# A nanobody on the helical face of a PIN family toxin

The surface this nanobody covers is mostly helical: a patch of small, nonpolar alanines and valines, bordered by histidine, asparagine, glutamine and aspartate. It belongs to the target, a PIN family protein from Euzebyaceae that is the toxin component of a toxin-antitoxin system.

Target sequence: MAEFLVDRSLGRHVVPNAVRAQGHTVHTLWSVYGDAEQDLADTEFLGDAGRHGWAVLTGDMRIRRVAHELAVVEAEGVRMFALPRGHLRGVEQAARFVDNLPAILRACDRPGPYIYAVLRDRIERRWP

Starting nanobody: EVQLVESGGGLVQAGGSLRLSCVASGITFLSIFMAWYRQPPGNERDWVATIYNDRTNYADSVKGRFTVSRDNAKNTLYLQMNSLEPEDTATYYCWDLVREIWGQGTLVTVSS

Here is the predicted structure of the unmutated complex.
């Protein structure tokens, strides 16, 4: 059983539900931080994810272009799995993660930091 | 109004079989993600099985004994439970993961 943190770009409904219903523990920003999640800086939850050993699921690859967030991913050894573009919604996002979950779990056997793109039928490391 | 109604629960001896049904009303077809959960007496609700399209996944405790399936024409989700054990005693719920709707539950009691 692996533990995941789903970031706010994937919502708190279908994606977390679908991954939980594969037998995994899934945290949302809302379940961890409650009302405070709306004001939470991304670096704070990325840091917490690294310290708790939570692999991060996210809806886009933008973090590679945000230096101070990427620095936290690197410093905290965050294992991240991202949809390469933000064109998918709800059920399609969940399908991408569920379809690739075996590969995601195999990658999680290796320590971070890394960022994988989650494609239709495979994952690819996109950083470092 | 979308409703899920489970049926098929009852008392069965260990080693026996039961087939649970979950009928959805108020919708044209089941969600792409459907699941069964169970709540043993005095315990929290535990995941049992998920069906996503034709792909299924099972909790380790039921793998090989339980089979989830669906009939979209009848808006019905099934759970075939074989080789039942007393530890399978629980209220069984079907769950539409997409609509976030639970059924009312059906009680399964497995006697030794």

Every structure and outcome here is computed, and none has been confirmed by experiment. Numbering runs sequentially along each chain rather than by an antibody scheme, and residues belong to the nanobody unless marked as the target's. Each mutant is built on, and compared with, the best design so far, called the incumbent.

At the start, Phe33 in CDR1 rests on target Ala18, Ala94 and Val98. Framework Trp47 and CDR2 Thr50 both hydrogen-bond to the backbone of target Ala21. Elsewhere in CDR2, Tyr52 and Arg55 engage target Asp99, and Asn57 bonds to target Gln22. In CDR3, Trp95, Leu97 and Glu100 gather around target Asn17, while Val98 touches target Val91.

## The nonpolar patch and its rim

If p.Phe33Asp/p.Thr50Tyr goes ahead, the incumbent is predicted to remain by far the better binder. The mutant cannot be placed reliably, so its contacts are unknown. Aspartate brings a charge to the nonpolar surface Phe33 covers, and tyrosine may be too bulky where Thr50 meets target Ala21. Either could be responsible.

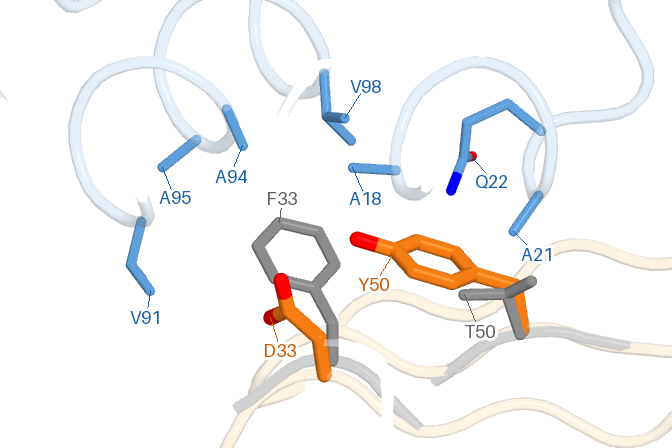
p.Phe33Asp/p.Thr50Tyr laid onto the incumbent's pose, with old side chains gray, new ones orange, and target residues including Ala18, Ala21 and Val98 blue. Here and below, any dashes link polar atoms that lie close in one sampled model; only those that persist from model to model count as bonds in the text.

The pair p.Arg55Pro/p.Leu97Val appears inconsequential for predicted binding, and the incumbent stays. Proline gives up the salt bridge to target Asp99. Valine still lies against target Asn17 and Ala18 but lacks leucine's backbone hydrogen bond to the asparagine. The contacts do not explain why these losses cost so little.

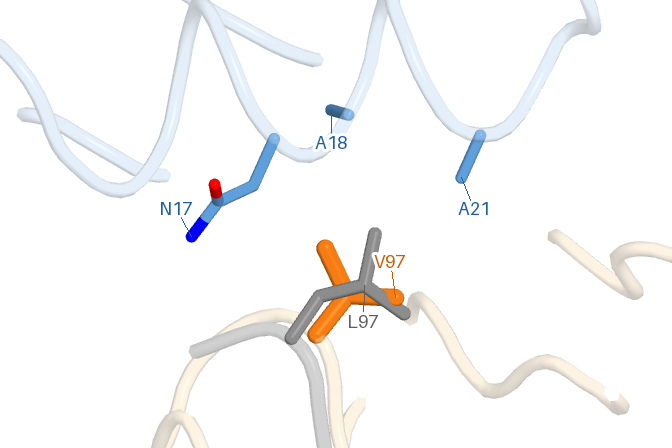
p.Leu97Val beside target Asn17, Ala18 and Ala21.

The computed effect of p.Phe33Ile/p.Tyr52Lys on binding is strongly negative, and no dependable complex emerges. Tyr52 normally leans on target Ala95, Val98 and Asp99 and hydrogen-bonds to the aspartate. Lysine offers a complementary charge, but that probably cannot make up for removing both rings from the patch.

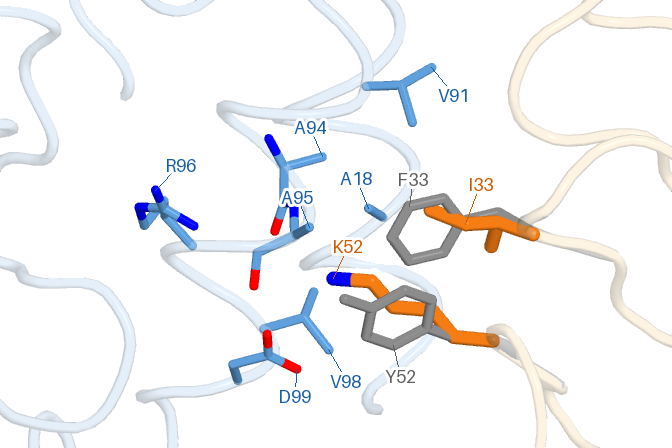
p.Phe33Ile/p.Tyr52Lys overlaid on the incumbent's pose, near target Ala18, Ala95, Val98 and Asp99.

The modeling suggests that p.Phe33Met/p.Tyr52Phe greatly loosens binding relative to the incumbent. Although both mutations look conservative, the pose becomes uncertain. Methionine replaces a rigid, flat face with a flexible chain, and phenylalanine lacks the hydroxyl that can bond to target Asp99. Their effects cannot be separated here.

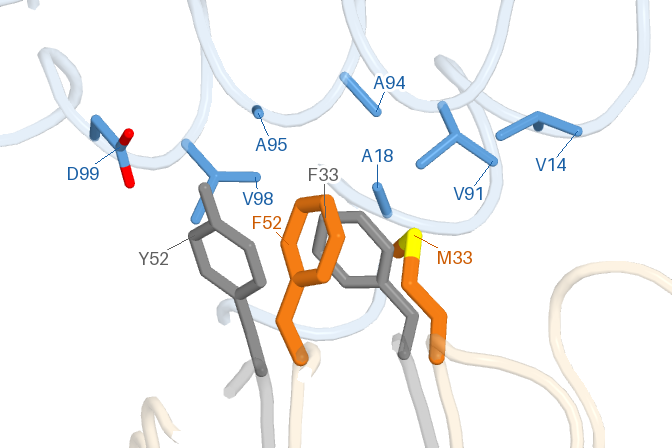
p.Phe33Met/p.Tyr52Phe with target Ala18, Ala94, Val98 and Asp99.

For p.Phe33Leu/p.Thr50Leu/p.Tyr52Glu, predicted affinity is far below the incumbent's, again without a trustworthy pose. Position 33 loses its ring and position 50 the hydroxyl suited to the backbone of target Ala21. Glutamate would also sit near target Asp99, where like charges should repel.

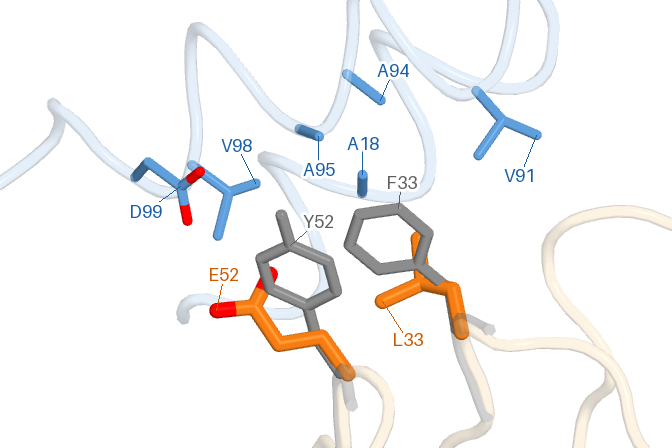
p.Phe33Leu/p.Tyr52Glu superimposed on the incumbent's pose, facing target Ala18, Val98 and Asp99.

The next change is p.Phe33Trp/p.Leu97Val, and the computed verdict is neutral for binding, so it is not kept. Tryptophan retains phenylalanine's partners and also reaches target Val91 and Ala95, while valine preserves leucine's contacts. However, Tyr52 loses its hold on target Val98 and Asp99, so gains and losses may cancel.

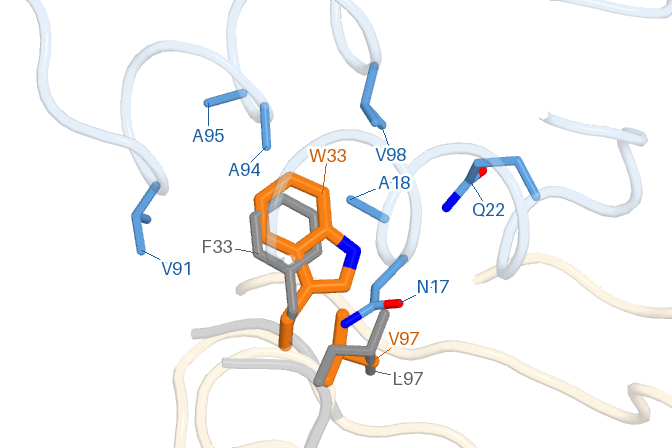
p.Phe33Trp/p.Leu97Val against target Asn17, Ala18, Val91, Ala95 and Val98.

## Around target Asn17, Ala21 and Gln22

If p.Thr50Trp/p.Asn57Leu/p.Glu100Thr is introduced, the incumbent is expected to bind far better than the mutant, which finds no convincing placement. The original side chains all suit polar partners: Thr50 bonds to the backbone of target Ala21, Asn57 to target Gln22, and Glu100 to target His13 and Asn17. Lost hydrogen bonds and crowding by tryptophan are both plausible causes.

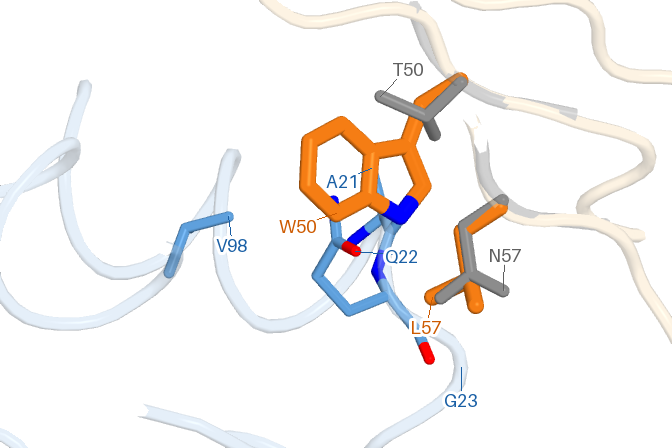
p.Thr50Trp/p.Asn57Leu laid onto the incumbent's pose by target Ala21, Gln22 and Gly23.

The pair p.Trp95Phe/p.Leu97Ile appears beneficial to predicted binding, and this mutant becomes the incumbent. The smaller ring at 95 still meets target Asn17. Isoleucine contacts target Asn17 and Ala18 as leucine does, though here without the backbone hydrogen bond. The two may fit together more comfortably, but the contacts show no clear source of the gain.

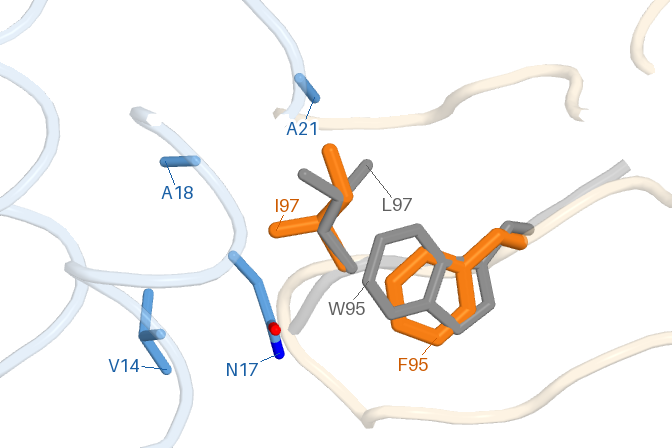
p.Trp95Phe/p.Leu97Ile alongside target Val14, Asn17, Ala18 and Ala21.

The modeled effect of p.Phe29Ser/p.Ile97Leu on binding is sharply negative, leaving the pose unresolved. Phe29 has no stable contact with the target, and leucine sits against target Asn17 and Ala18 in the starting design. Leucine might suit a neighboring Trp95 better than Phe95, but the contacts cannot account for so large a drop.

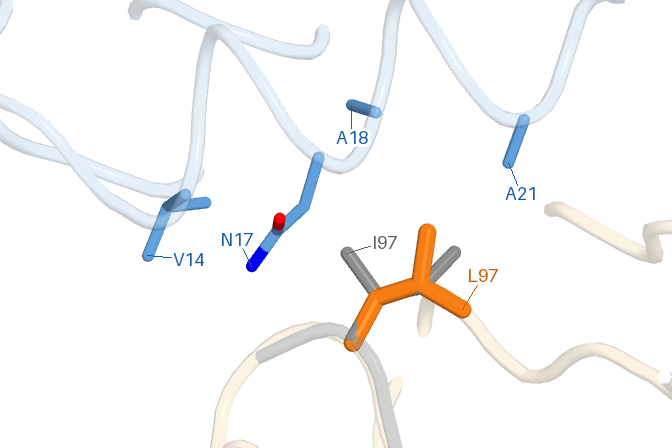
p.Ile97Leu near target Val14, Asn17, Ala18 and Ala21.

## CDR1 and the edge at target Asp99

The modeled complex suggests that p.Ile32Asp/p.Arg55Lys tightens binding, and both mutations are carried forward. Asp32, like isoleucine, only grazes target Val91, and lysine maintains the salt bridge to target Asp99. The differences lie elsewhere: Phe33 gains target Val91 and Ala95, and Tyr37 reaches target Ala21. Meanwhile Thr50 stops packing against target Ala21, as does Tyr52 against target Asp99, and Asn57 loses a hydrogen bond to target Gln22. The nanobody may be settling differently on the patch, though neither mutation can be credited alone.

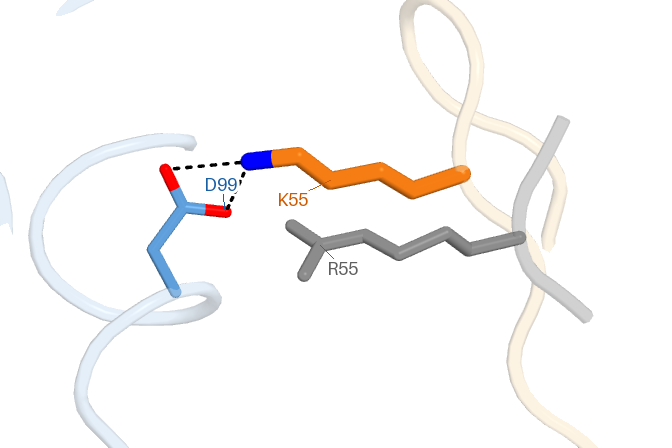
p.Arg55Lys opposite target Asp99.

With p.Phe33Tyr/p.Tyr52Lys/p.Ile97Phe, computed affinity is much lower than the incumbent's, and the complex is poorly defined. Tyr33 would bring a hydroxyl onto nonpolar surface, Lys52 removes the ring covering target Ala95 and Val98, and Phe97 may crowd target Asn17 and Ala18. An aromatic residue at 33 is evidently not sufficient by itself.

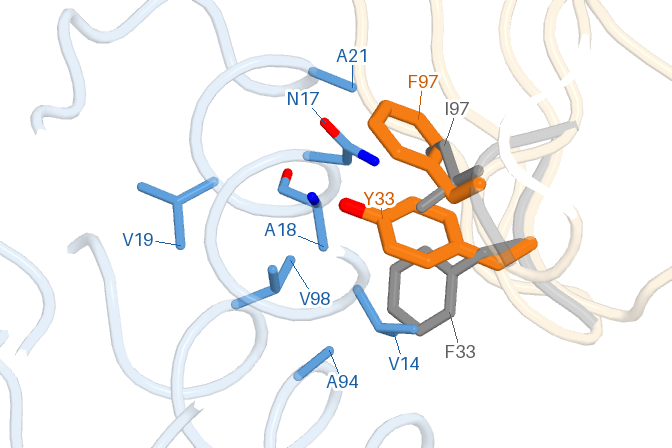
p.Phe33Tyr/p.Ile97Phe overlaid on the incumbent's pose, with target Asn17, Ala18, Ala94 and Val98.

For p.Phe29Ser/p.Leu30Ile/p.Phe33Trp, the predicted verdict is stabilizing for binding, and all three enter the incumbent. Positions 29 and 30 make no lasting target contact before or after. Trp33 covers target Ala18, Ala94, Ala95 and Val98, but gives up phenylalanine's touch on target Val91. Thr50 again packs against target Ala21 as Tyr37 leaves it, and Asn57 exchanges packing for a hydrogen bond with target Gln22. The broad indole plausibly suits these small side chains. Still, the earlier tryptophan mutant only ties with its incumbent, so the surrounding residues may matter too.

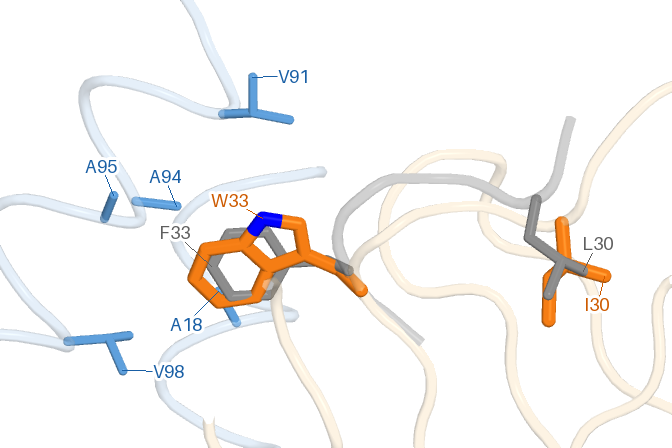
p.Leu30Ile/p.Phe33Trp with target Ala18, Val91, Ala94, Ala95 and Val98.

## The polar contacts of CDR2 and CDR3

If p.Tyr52Val/p.Ile97Val/p.Glu100His goes ahead, the incumbent is predicted to stay well in front, with no credible pose for the mutant. In the incumbent, Ile97 now touches target Asn17, Ala18 and Ala21 and has the backbone bond to the asparagine. Valine at 97 is tolerated in earlier mutants, so suspicion falls more on losing the bonds from Tyr52 to target Asp99 and from Glu100 to target His13 and Asn17.

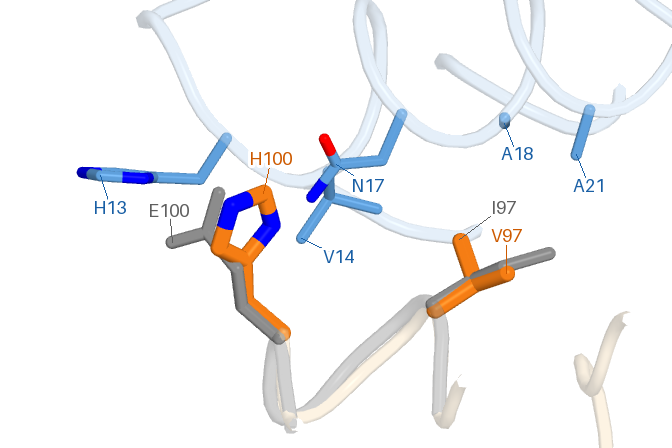
p.Ile97Val/p.Glu100His superimposed on the incumbent's pose beside target His13, Asn17 and Ala18.

The pair p.Thr50Ser/p.Val98Leu appears highly detrimental to modeled binding. Locally little changes: serine keeps threonine's bond and packing with target Ala21, and Leu98 still meets target Val91. Farther away, Tyr52 loses target Val98 and Asp99, and Ile97 loses its backbone bond to target Asn17. Small changes in size may shift the nanobody enough to disturb other contacts.

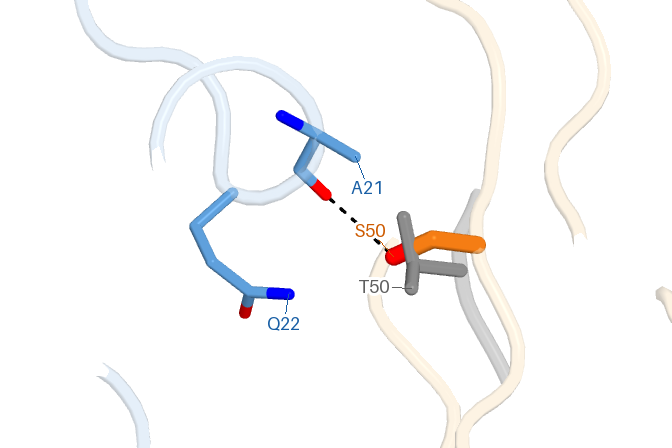
p.Thr50Ser next to target Ala21 and Gln22.

The predicted effect of p.Ala35Met/p.Lys55His/p.Glu100Asn on binding is heavily negative, and the mutant's position is uncertain. Ala35 just brushes target Ala21, where methionine may lack room. Histidine, usually uncharged, is a poor salt-bridge partner for target Asp99, and asparagine may be too short to span target His13 and Asn17.

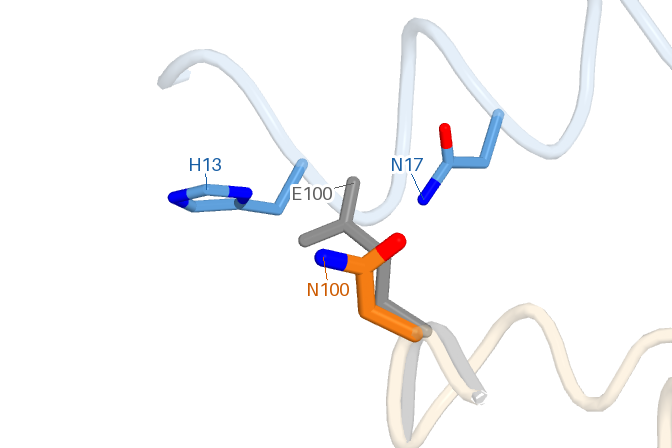
p.Glu100Asn laid onto the incumbent's pose near target His13 and Asn17.

The modeled complex suggests that p.Lys55Arg/p.Glu100Gln loosens binding substantially. Arginine keeps the salt bridge to target Asp99. Glutamine still bonds to target Asn17 and lies against target His13 and now Val14, but loses the hydrogen bond to the histidine. Tyr52 also loses its bond to target Asp99, and Ile97 parts from target Asn17. Since arginine serves in the starting design, the missing carboxylate is the likelier cause, although it is not tested alone.

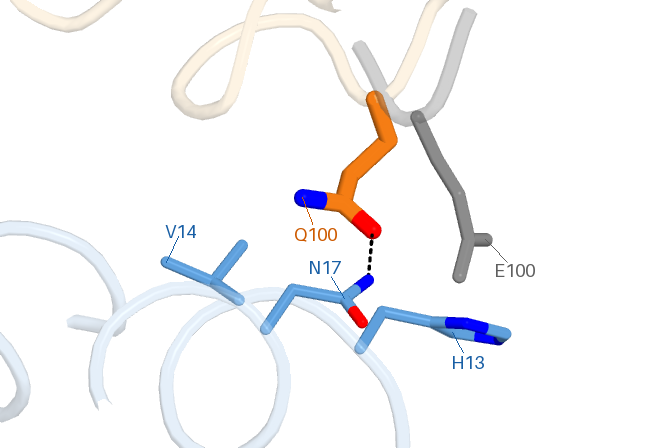
p.Glu100Gln with target His13, Val14 and Asn17.

## The aromatic side chains and their neighbors

For p.Trp33Gly/p.Asn57Leu, expected affinity is far lower than the incumbent's, and the nanobody adopts a different pose. Gly33 holds none of tryptophan's contacts, and Leu57 lies against target Ala71, Glu74 and Ala75 instead of bonding to target Gln22. Removing both the ring and the amide probably leaves too little to favor the original arrangement.

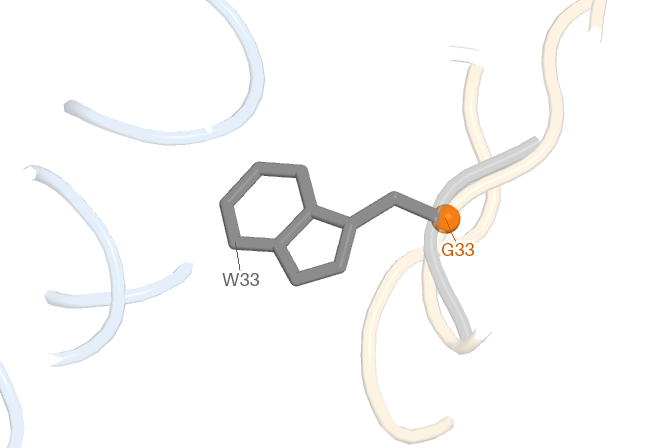
p.Trp33Gly with the incumbent laid onto the mutant's pose, and no target residue near enough to draw.

The change p.Lys55Thr/p.Phe95Trp receives a computed verdict of strongly destabilizing for binding. Threonine abandons the salt bridge to target Asp99. Tryptophan touches target Asn17 as phenylalanine does, but Ile97 loses target Ala18 and Ala21. The earlier proline mutant sheds the same salt bridge at no evident cost, so a poor fit between Trp95 and Ile97 may contribute.

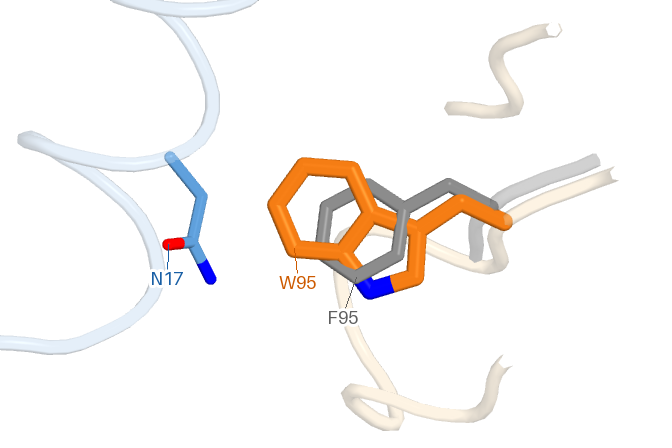
p.Phe95Trp beside target Asn17.

If p.Tyr52Val/p.Ile97Ala is introduced, the incumbent is predicted to be much the stronger binder, and the mutant has no reliable pose. Valine cannot supply tyrosine's hydrogen bond to target Asp99, and alanine offers little to fill the space beside target Asn17, Ala18 and Ala21. Both sides of the interface are probably weakened.

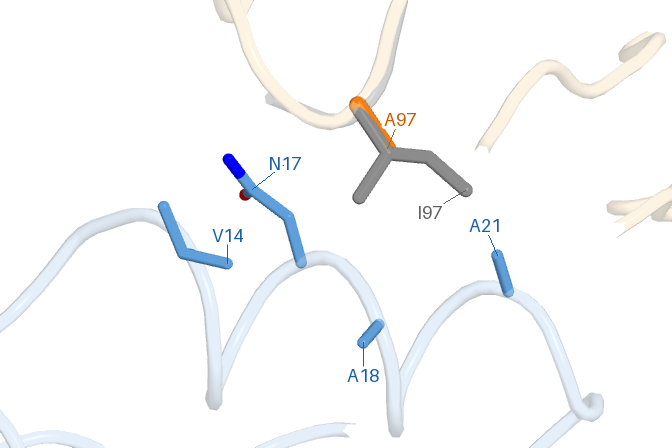
p.Ile97Ala overlaid on the incumbent's pose by target Asn17, Ala18 and Ala21.

## The whole interface

The best design carries p.Phe29Ser/p.Leu30Ile/p.Ile32Asp/p.Phe33Trp/p.Arg55Lys/p.Trp95Phe/p.Leu97Ile. It is predicted to bind far better than the starting nanobody, and its interface is modeled with confidence.

Final sequence: EVQLVESGGGLVQAGGSLRLSCVASGITSISDWMAWYRQPPGNERDWVATIYNDKTNYADSVKGRFTVSRDNAKNTLYLQMNSLEPEDTATYYCFDIVREIWGQGTLVTVSS

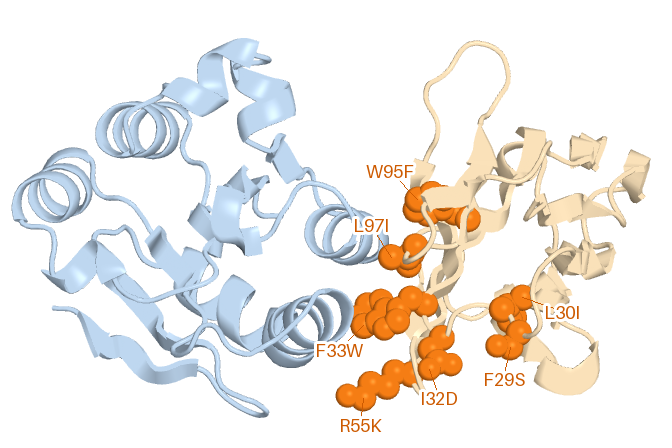
The whole final complex, with the target pale blue, the nanobody pale orange, and side chains that differ from the start as orange spheres.

Because every mutant combines mutations, the preferences at single positions remain inferences. The predictions favor a broad aromatic side chain at 33, tryptophan or phenylalanine, over target Ala18, Ala94, Ala95 and Val98. Beside it they favor Tyr52, with its ring on target Val98 and a hydrogen bond to target Asp99. Lys55 pairs with the same aspartate, although that salt bridge is not always needed.

Along the rest of the site, the predictions favor Phe95 together with Ile97 against target Asn17, Glu100 bridging target His13 and Asn17, and a compact Val98 on target Val91. Thr50, Asn57 and the unmutated Trp47 supply hydrogen bonds around target Ala21 and Gln22. The predictions disfavor combinations that remove the ring at 33, replace Thr50, Tyr52 or Glu100, make 57 nonpolar, or greatly shrink or enlarge 97. Overall, they favor aromatic cover for the target's small nonpolar residues, edged by polar side chains of closely matched length and charge.